Researcher: The target is a LytTR family transcriptional regulator from Sphingobacteriaceae: MQQLILNSKHVLVFEPSGSKIRIVVLEEGIESVCRKETLKNLKRFLTSKETKIFKGRLQLHKVNDAVEIIVKDKPIAIISTASLEKILNNLQ

The starting nanobody, numbered sequentially rather than by an antibody scheme, is: EVQLVESGGGQVETGGSLRLSCQASGSTVRIYAMAWFRQRPGKEREFVATISASDSSTTYGSSVKGRFTISRDNAKSTVYLQMNSLKPEDTAVYYCYARGRYGSSWGQGTQVTVSS

This is the structural model for those sequences.
Amino acid sequence: MQQLILNSKHVLVFEPSGSKIRIVVLEEGIESVCRKETLKNLKRFLTSKETKIFKGRLQLHKVNDAVEIIVKDKPIAIISTASLEKILNNLQ
Amino acid sequence: EVQLVESGGGQVETGGSLRLSCQASGSTVRIYAMAWFRQRPGKEREFVATISASDSSTTYGSSVKGRFTISRDNAKSTVYLQMNSLKPEDTAVYYCYARGRYGSSWGQGTQVTVSS
Repeated sequence: MQQLILNSKHVLVFEPSGSKIRIVVLEEGIESVCRKETLKNLKRFLTSKETKIFKGRLQLHKVNDAVEIIVKDKPIAIISTASLEKILNNLQ
Repeated sequence: EVQLVESGGGQVETGGSLRLSCQASGSTVRIYAMAWFRQRPGKEREFVATISASDSSTTYGSSVKGRFTISRDNAKSTVYLQMNSLKPEDTAVYYCYARGRYGSSWGQGTQVTVSS
């Protein structure tokens, strides 16, 4: 399990889940949203031209080398792509 | 819509300091985060720092962490970037960015030039 503190209320958690990674946003310690995705697709998102991944309650939107985290259509945080890449590399 | 105006850019010697300001106006109540990006000569625009509107939590790019500090003044709808220990590679146009619920806005940028 890897995690990144986003702000005083939110934590982004990455958990292995079979062949995929379970991406979870905790709000005040309680799961708010989650999404499963392969590590390969997550890494490809960071280096590709695509600016958005996921379309549901959890979305990731790139702005240059930063990623906006959108939960239930609300932007909750911005993190660097380098911070996210470091997390993903630790999951291998 | 939100309008952003940067100020405080200029020329400074290596090792010096500058403070950039970004004043937001318009529909500012829906801003969730403000950030600084920069575009160095011949490079793509890159992330520098962000501050959350709700709790002032901050995140920095690795090349500026420990040297730059982002802060905000809620009363003035203004975000600052304190830049210390400046290096020639910090020479860039610095852009203010605001992310709201339904969109984002960019300032026009302010030039920072760090001389040897």

Modeller: All structures and binding effects here are computed predictions, so experiments might show something different.

Researcher: The first trial makes A33→S in the binder's CDR1 and D55→N in CDR2. What happens?

Modeller: It ranks far lower than the starting design, which remains the incumbent. Originally, A33 rests against target I78, while D55 hydrogen-bonds to target S8, including its backbone. The variant has no reliable pose, so the cost could come from added polarity at 33, lost charge at 55, or both.

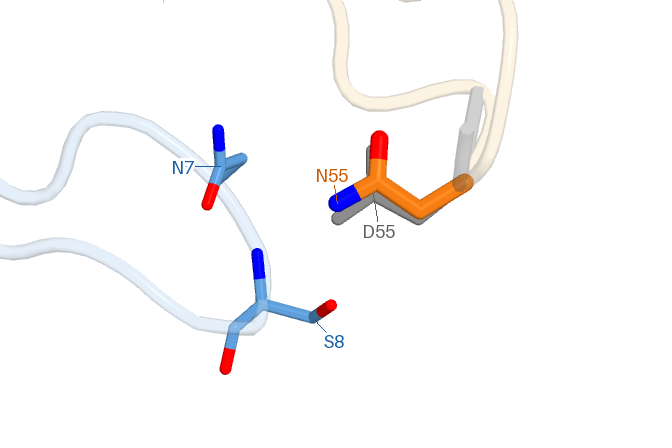
D55→N is overlaid on the earlier pose near target N7 and S8, with the old side chain gray, the new one orange and target residues blue. Each close-up shows one of several predicted models, with close polar atoms joined by dashes; a bond that most other predictions lack is treated as absent in the text.

Researcher: What about S56→G in CDR2 with G100→L in CDR3?

Modeller: The predicted effect is strongly positive, and both mutations carry forward. Position 56 still has no stable contact, and 100 still only grazes target P75. Elsewhere, binder Y102 gains contact with target D73, while binder Y97 leaves target I78. These small changes don't explain so large a gain.

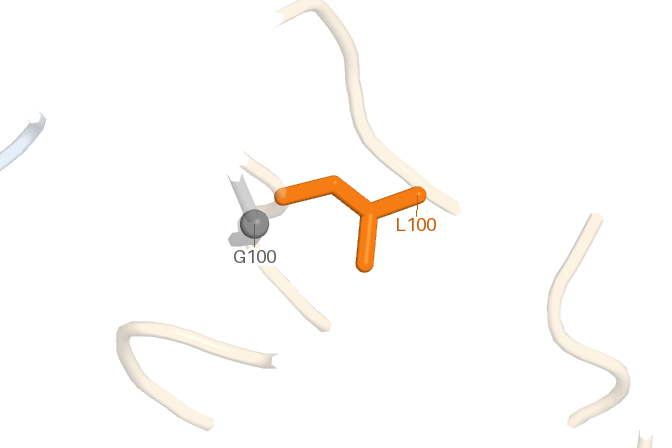
G100→L is shown with no target residue close enough to draw.

Researcher: And S54→A with S57→T, both in CDR2?

Modeller: The pair ranks about level with the incumbent and isn't kept. Neither residue at 54 engages the target steadily, and threonine at 57 lies against target N7 as serine does, apparently adding little with its methyl group.

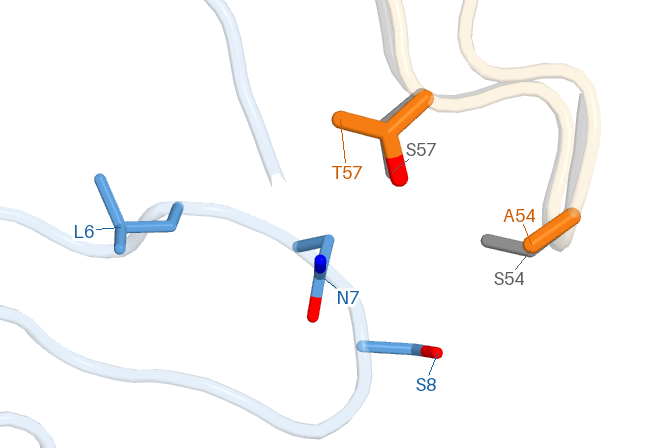
S57→T and S54→A appear with target L6, N7 and S8.

Researcher: How do Y97→R and Y102→G in CDR3 fare?

Modeller: They score far below the incumbent. Binder Y97 normally meets target V63 and hydrogen-bonds to target E68, while Y102 touches target D73. Arginine might seem suited to the glutamate, but with both rings gone, no dependable pose emerges.

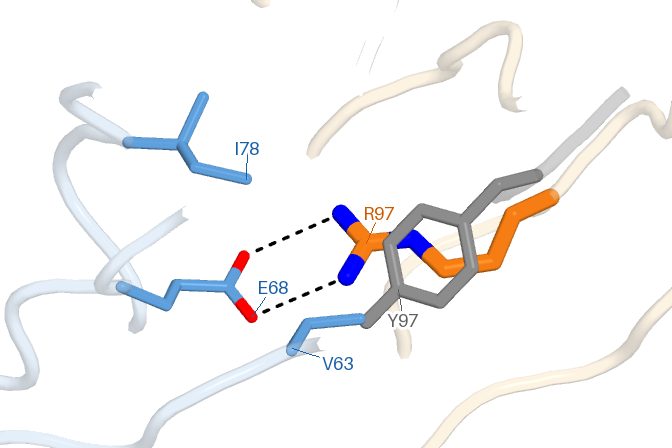
Y97→R is shown with target V63, E68 and I78.

Researcher: What comes of T59→W in CDR2 with Y102→L?

Modeller: The predicted effect is roughly neutral, so the incumbent stays. Threonine only brushes target I78, whereas tryptophan reaches target L4, I79 and S83 and hydrogen-bonds to the backbone of L6. Binder F47 also gains target S80, but position 102 lets go of target D73. Gains and losses may cancel.

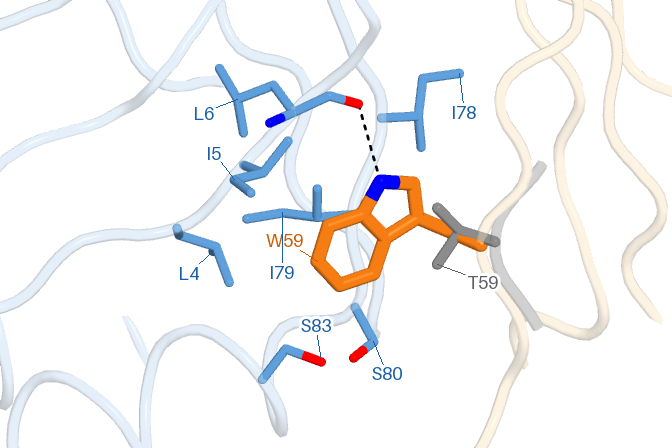
T59→W appears among target L4, L6, I78, I79 and S83.

Researcher: Suppose the mutations are A33→P and T59→A?

Modeller: That variant underperforms in silico. Proline expands a marginal contact with target I78 into packing against P75, A77 and I78, and binder S54 and Y97 gain contacts too. However, position 59 loses its light touch, and binder Y102 leaves target D73. The contacts don't clearly explain the decline; proline may strain the backbone.

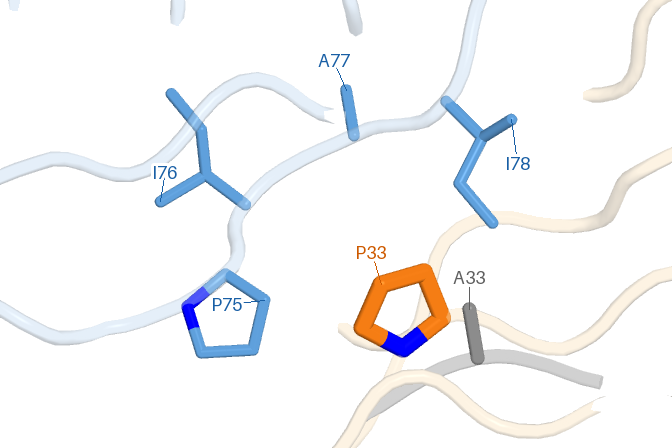
A33→P is drawn beside target P75, I76, A77 and I78.

Researcher: What about Y32→P in CDR1 with D55→S?

Modeller: They are predicted to destabilize the complex greatly. Tyrosine's ring lies against target K74 and P75, whereas proline merely grazes target D73, and serine loses aspartate's bonds to target S8. The pose shifts, breaking hydrogen bonds from binder framework residues R45 and F47 to target N64 and D65.

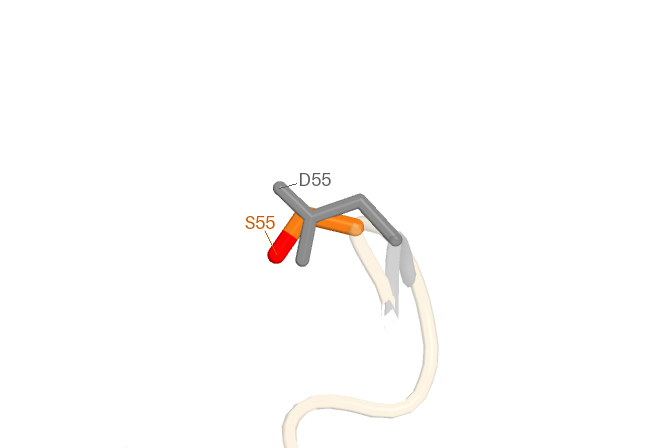
D55→S is shown with the old binder overlaid on the new pose and no target residue close enough to draw.

Researcher: And A33→G together with D55→Y?

Modeller: This ranks far lower than the incumbent. Glycine gives up the faint contact with target I78. Tyrosine lies against target N7, K9 and H10 but forfeits the S8 hydrogen bonds. Binder F47 and S57 gain contacts, while Y102 loses its own. Broader packing may be a poor substitute for aspartate's polar fit.

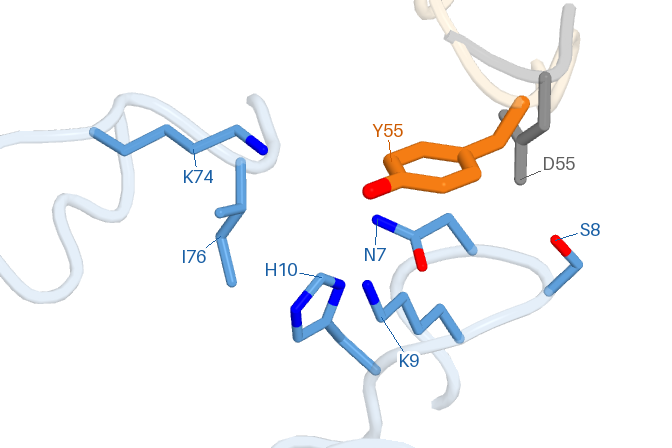
D55→Y appears with target N7, S8, K9 and H10.

Researcher: How does S57→T do alongside R99→K in CDR3?

Modeller: The predicted effect is strongly negative. T57 keeps target N7, and lysine keeps arginine's packing on target E68 and P75 and its salt bridge to E68. Binder R45 loses its hydrogen bond to target N64, which hardly explains so large a drop. Since S57→T seems tolerated earlier, suspicion falls on lysine, which lacks arginine's flat, branched tip.

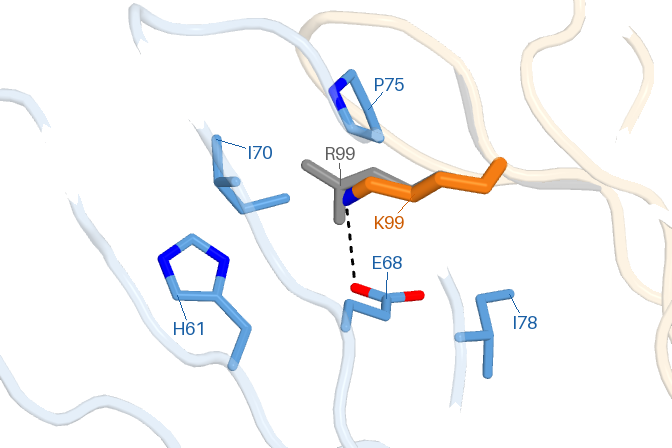
R99→K is shown with target H61, E68, I70, P75 and I78.

Researcher: What follows from S57→Y with Y97→N?

Modeller: The variant scores far below the incumbent and cannot be placed reliably. Tyrosine at 57 might crowd target N7, while asparagine at 97 is probably too short to span target V63 and E68.

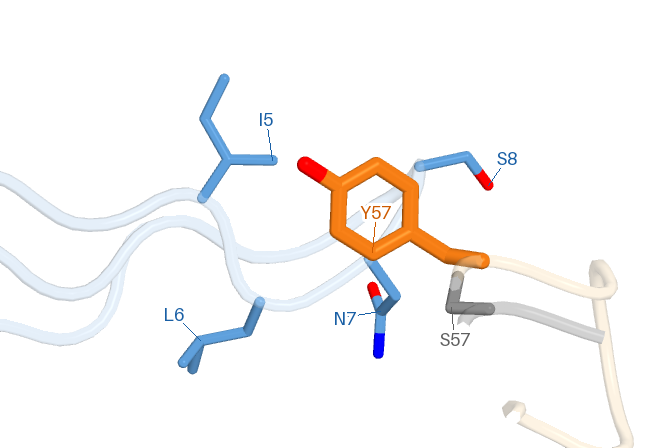
S57→Y is drawn near target I5, L6, N7 and S8.

Researcher: And S52→L with S57→T, both in CDR2?

Modeller: This outperforms the incumbent in silico and replaces it. Serine at 52 has no stable contact, whereas leucine reaches target N7 and A77; T57 stays against N7. Leucine plausibly fills unused space with nonpolar surface, though it is never tried without T57.

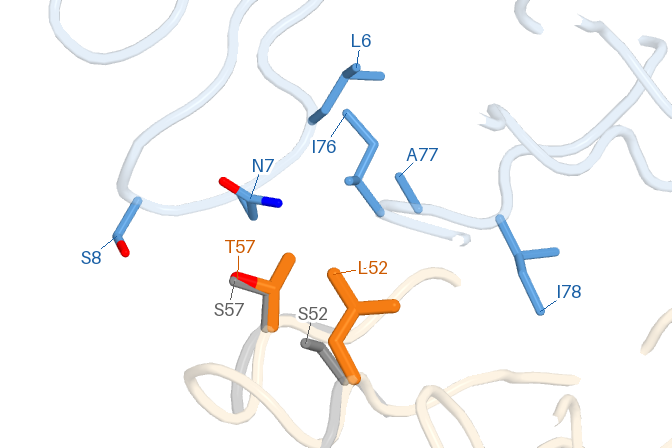
S52→L and S57→T appear with target N7, A77 and their neighbours.

Researcher: From that design, what do S54→G and Y97→P do?

Modeller: They rank far lower, with no trustworthy pose. Position 54 has no steady contact to lose. Proline at 97 removes the ring beside target V63 and the hydroxyl suited to target E68, and may also distort the backbone.

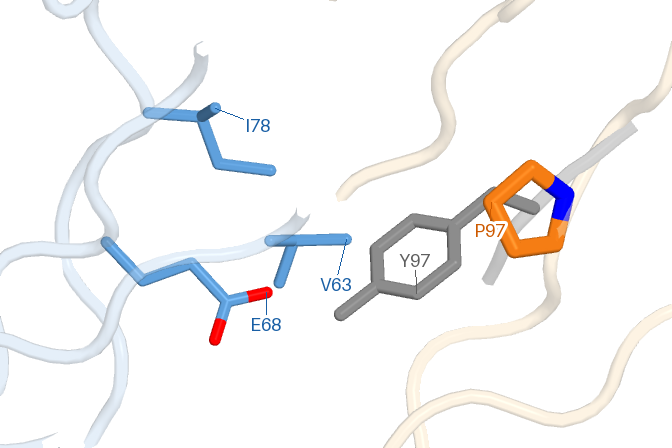
Y97→P is overlaid on the earlier pose beside target V63, E68 and I78.

Researcher: What about R99→W with R101→N, both in CDR3?

Modeller: The pair is predicted to destabilize the complex severely. Tryptophan covers target E68, I70, P75, A77 and I78 and hydrogen-bonds to E68, but cannot form the salt bridge. N101 loses arginine's bond to the target D73 backbone and its contact with K74. Binder Y32 and Y102 also lose contacts on that loop. Extra surface apparently fails to repay these losses.

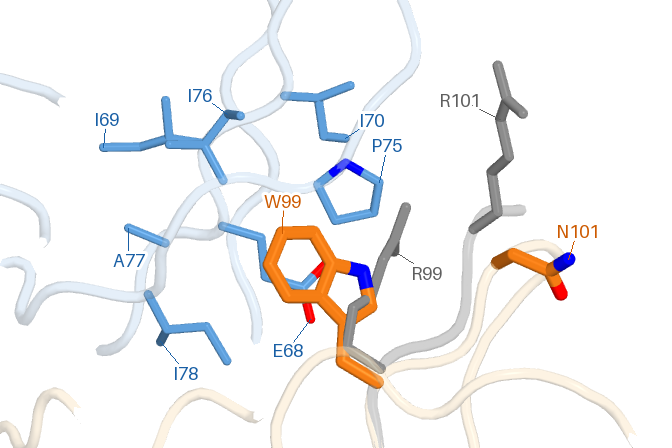
R99→W and R101→N are shown with target E68, I70, P75, A77 and I78.

Researcher: How about Y97→E and L100→K in the same binder loop?

Modeller: They underperform heavily in silico, leaving the pose uncertain. L100 only skims target P75, so it has little direct contact to lose. Glutamate at 97 would put a negative charge near target E68, possibly replacing a hydrogen bond with repulsion.

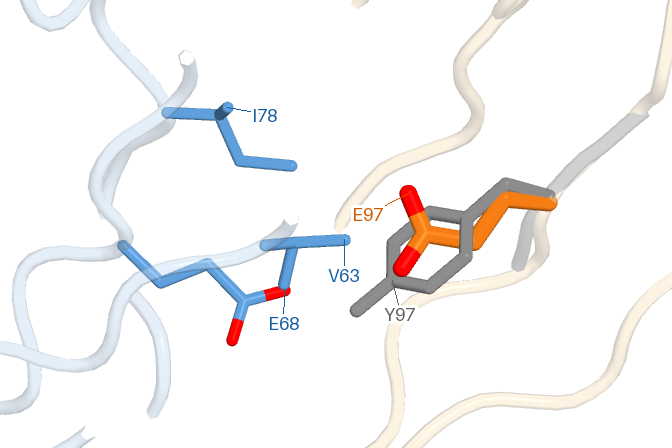
Y97→E is laid onto the earlier pose with target V63, E68 and I78.

Researcher: And T50→I in CDR2 with R99→N?

Modeller: The predicted effect is large and negative, and no convincing pose results. T50 sits against target I78, where isoleucine suits the chemistry but may be too bulky. Asparagine at 99, short and neutral, cannot preserve the salt bridge to target E68.

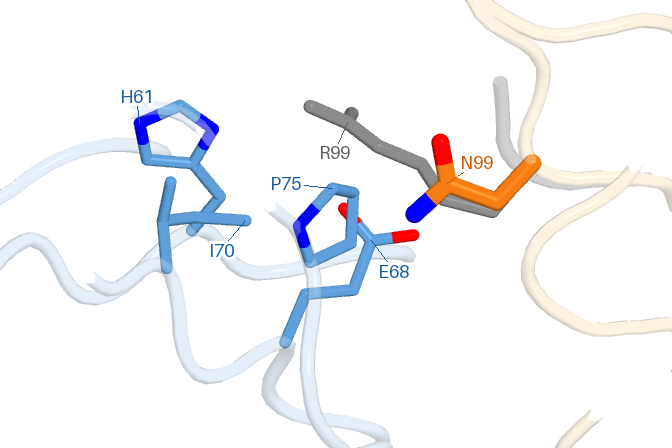
R99→N is superimposed on the earlier pose near target H61, E68, I70 and P75.

Researcher: What happens with D55→I and Y102→P?

Modeller: The variant scores far below the incumbent. Isoleucine's side chain cannot hydrogen-bond to target S8, and proline removes the aromatic ring beside target D73. Without a reliable pose, either explanation is tentative.

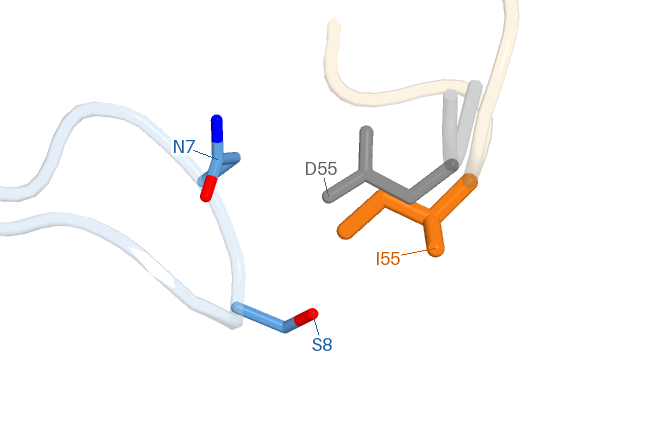
D55→I appears beside target N7 and S8.

Researcher: And L52→V with D55→P?

Modeller: That ranks far lower. The shorter valine trades leucine's packing on target N7 and A77 for a light touch on I76 and A77. Proline only grazes target N7 and S8, losing the hydrogen bonds, and binder F47 loses packing against target D65. CDR2 seems to need both reach and polarity here.

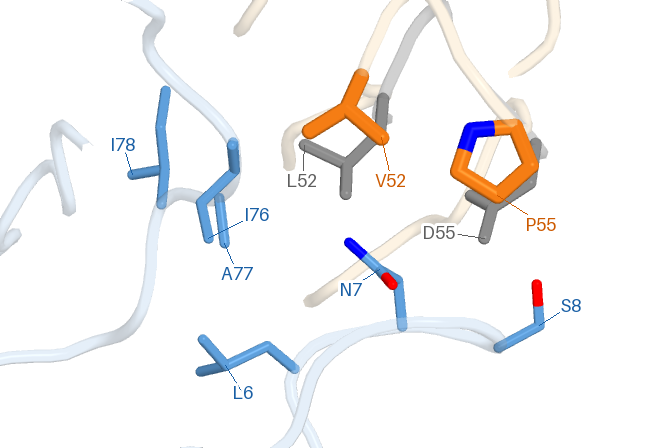
L52→V and D55→P are drawn with target N7, S8, I76 and A77.

Researcher: Which design is best overall?

Modeller: The one carrying S52→L, S56→G, S57→T and G100→L, which ranks far higher than the start and has a confidently predicted interface: EVQLVESGGGQVETGGSLRLSCQASGSTVRIYAMAWFRQRPGKEREFVATILASDGTTTYGSSVKGRFTISRDNAKSTVYLQMNSLKPEDTAVYYCYARLRYGSSWGQGTQVTVSS

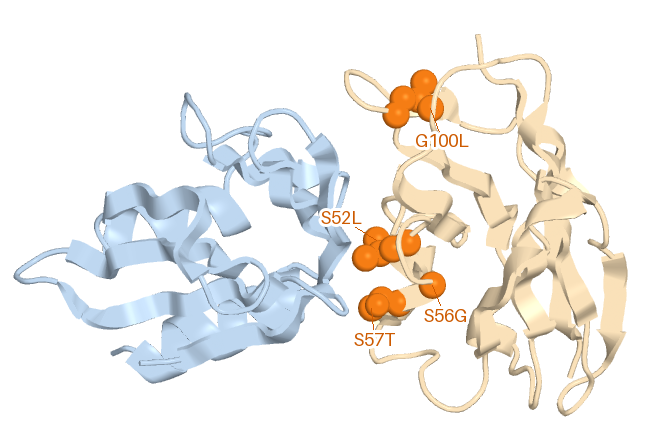
The final complex shows the target in pale blue and the binder in pale orange, with side chains changed from the start as orange spheres.

Researcher: What does this target want from a binder?

Modeller: Mutations come in pairs, so individual preferences are inferred. The predictions favor aspartate at 55 bonding to target S8, tyrosine at 97 spanning target V63 and E68, and arginine at 99 pairing with E68. Every variant replacing any of these ranks far lower, even when the replacement is chemically similar.

They also favor leucine at 52 with threonine at 57 around target N7 and, for unclear reasons, glycine at 56 with leucine at 100. Binder Y32, R101 and Y102 cover target D73 to P75, while the small A33 and T50 meet target I78. Framework residues F37, R45, F47 and W106 engage target V63 to A66, though no trial varies them.

The predictions argue against proline at the interface positions tried, and against trading hydrogen bonds or the salt bridge for bulk. Touching more of this target is not enough to make a design rank higher.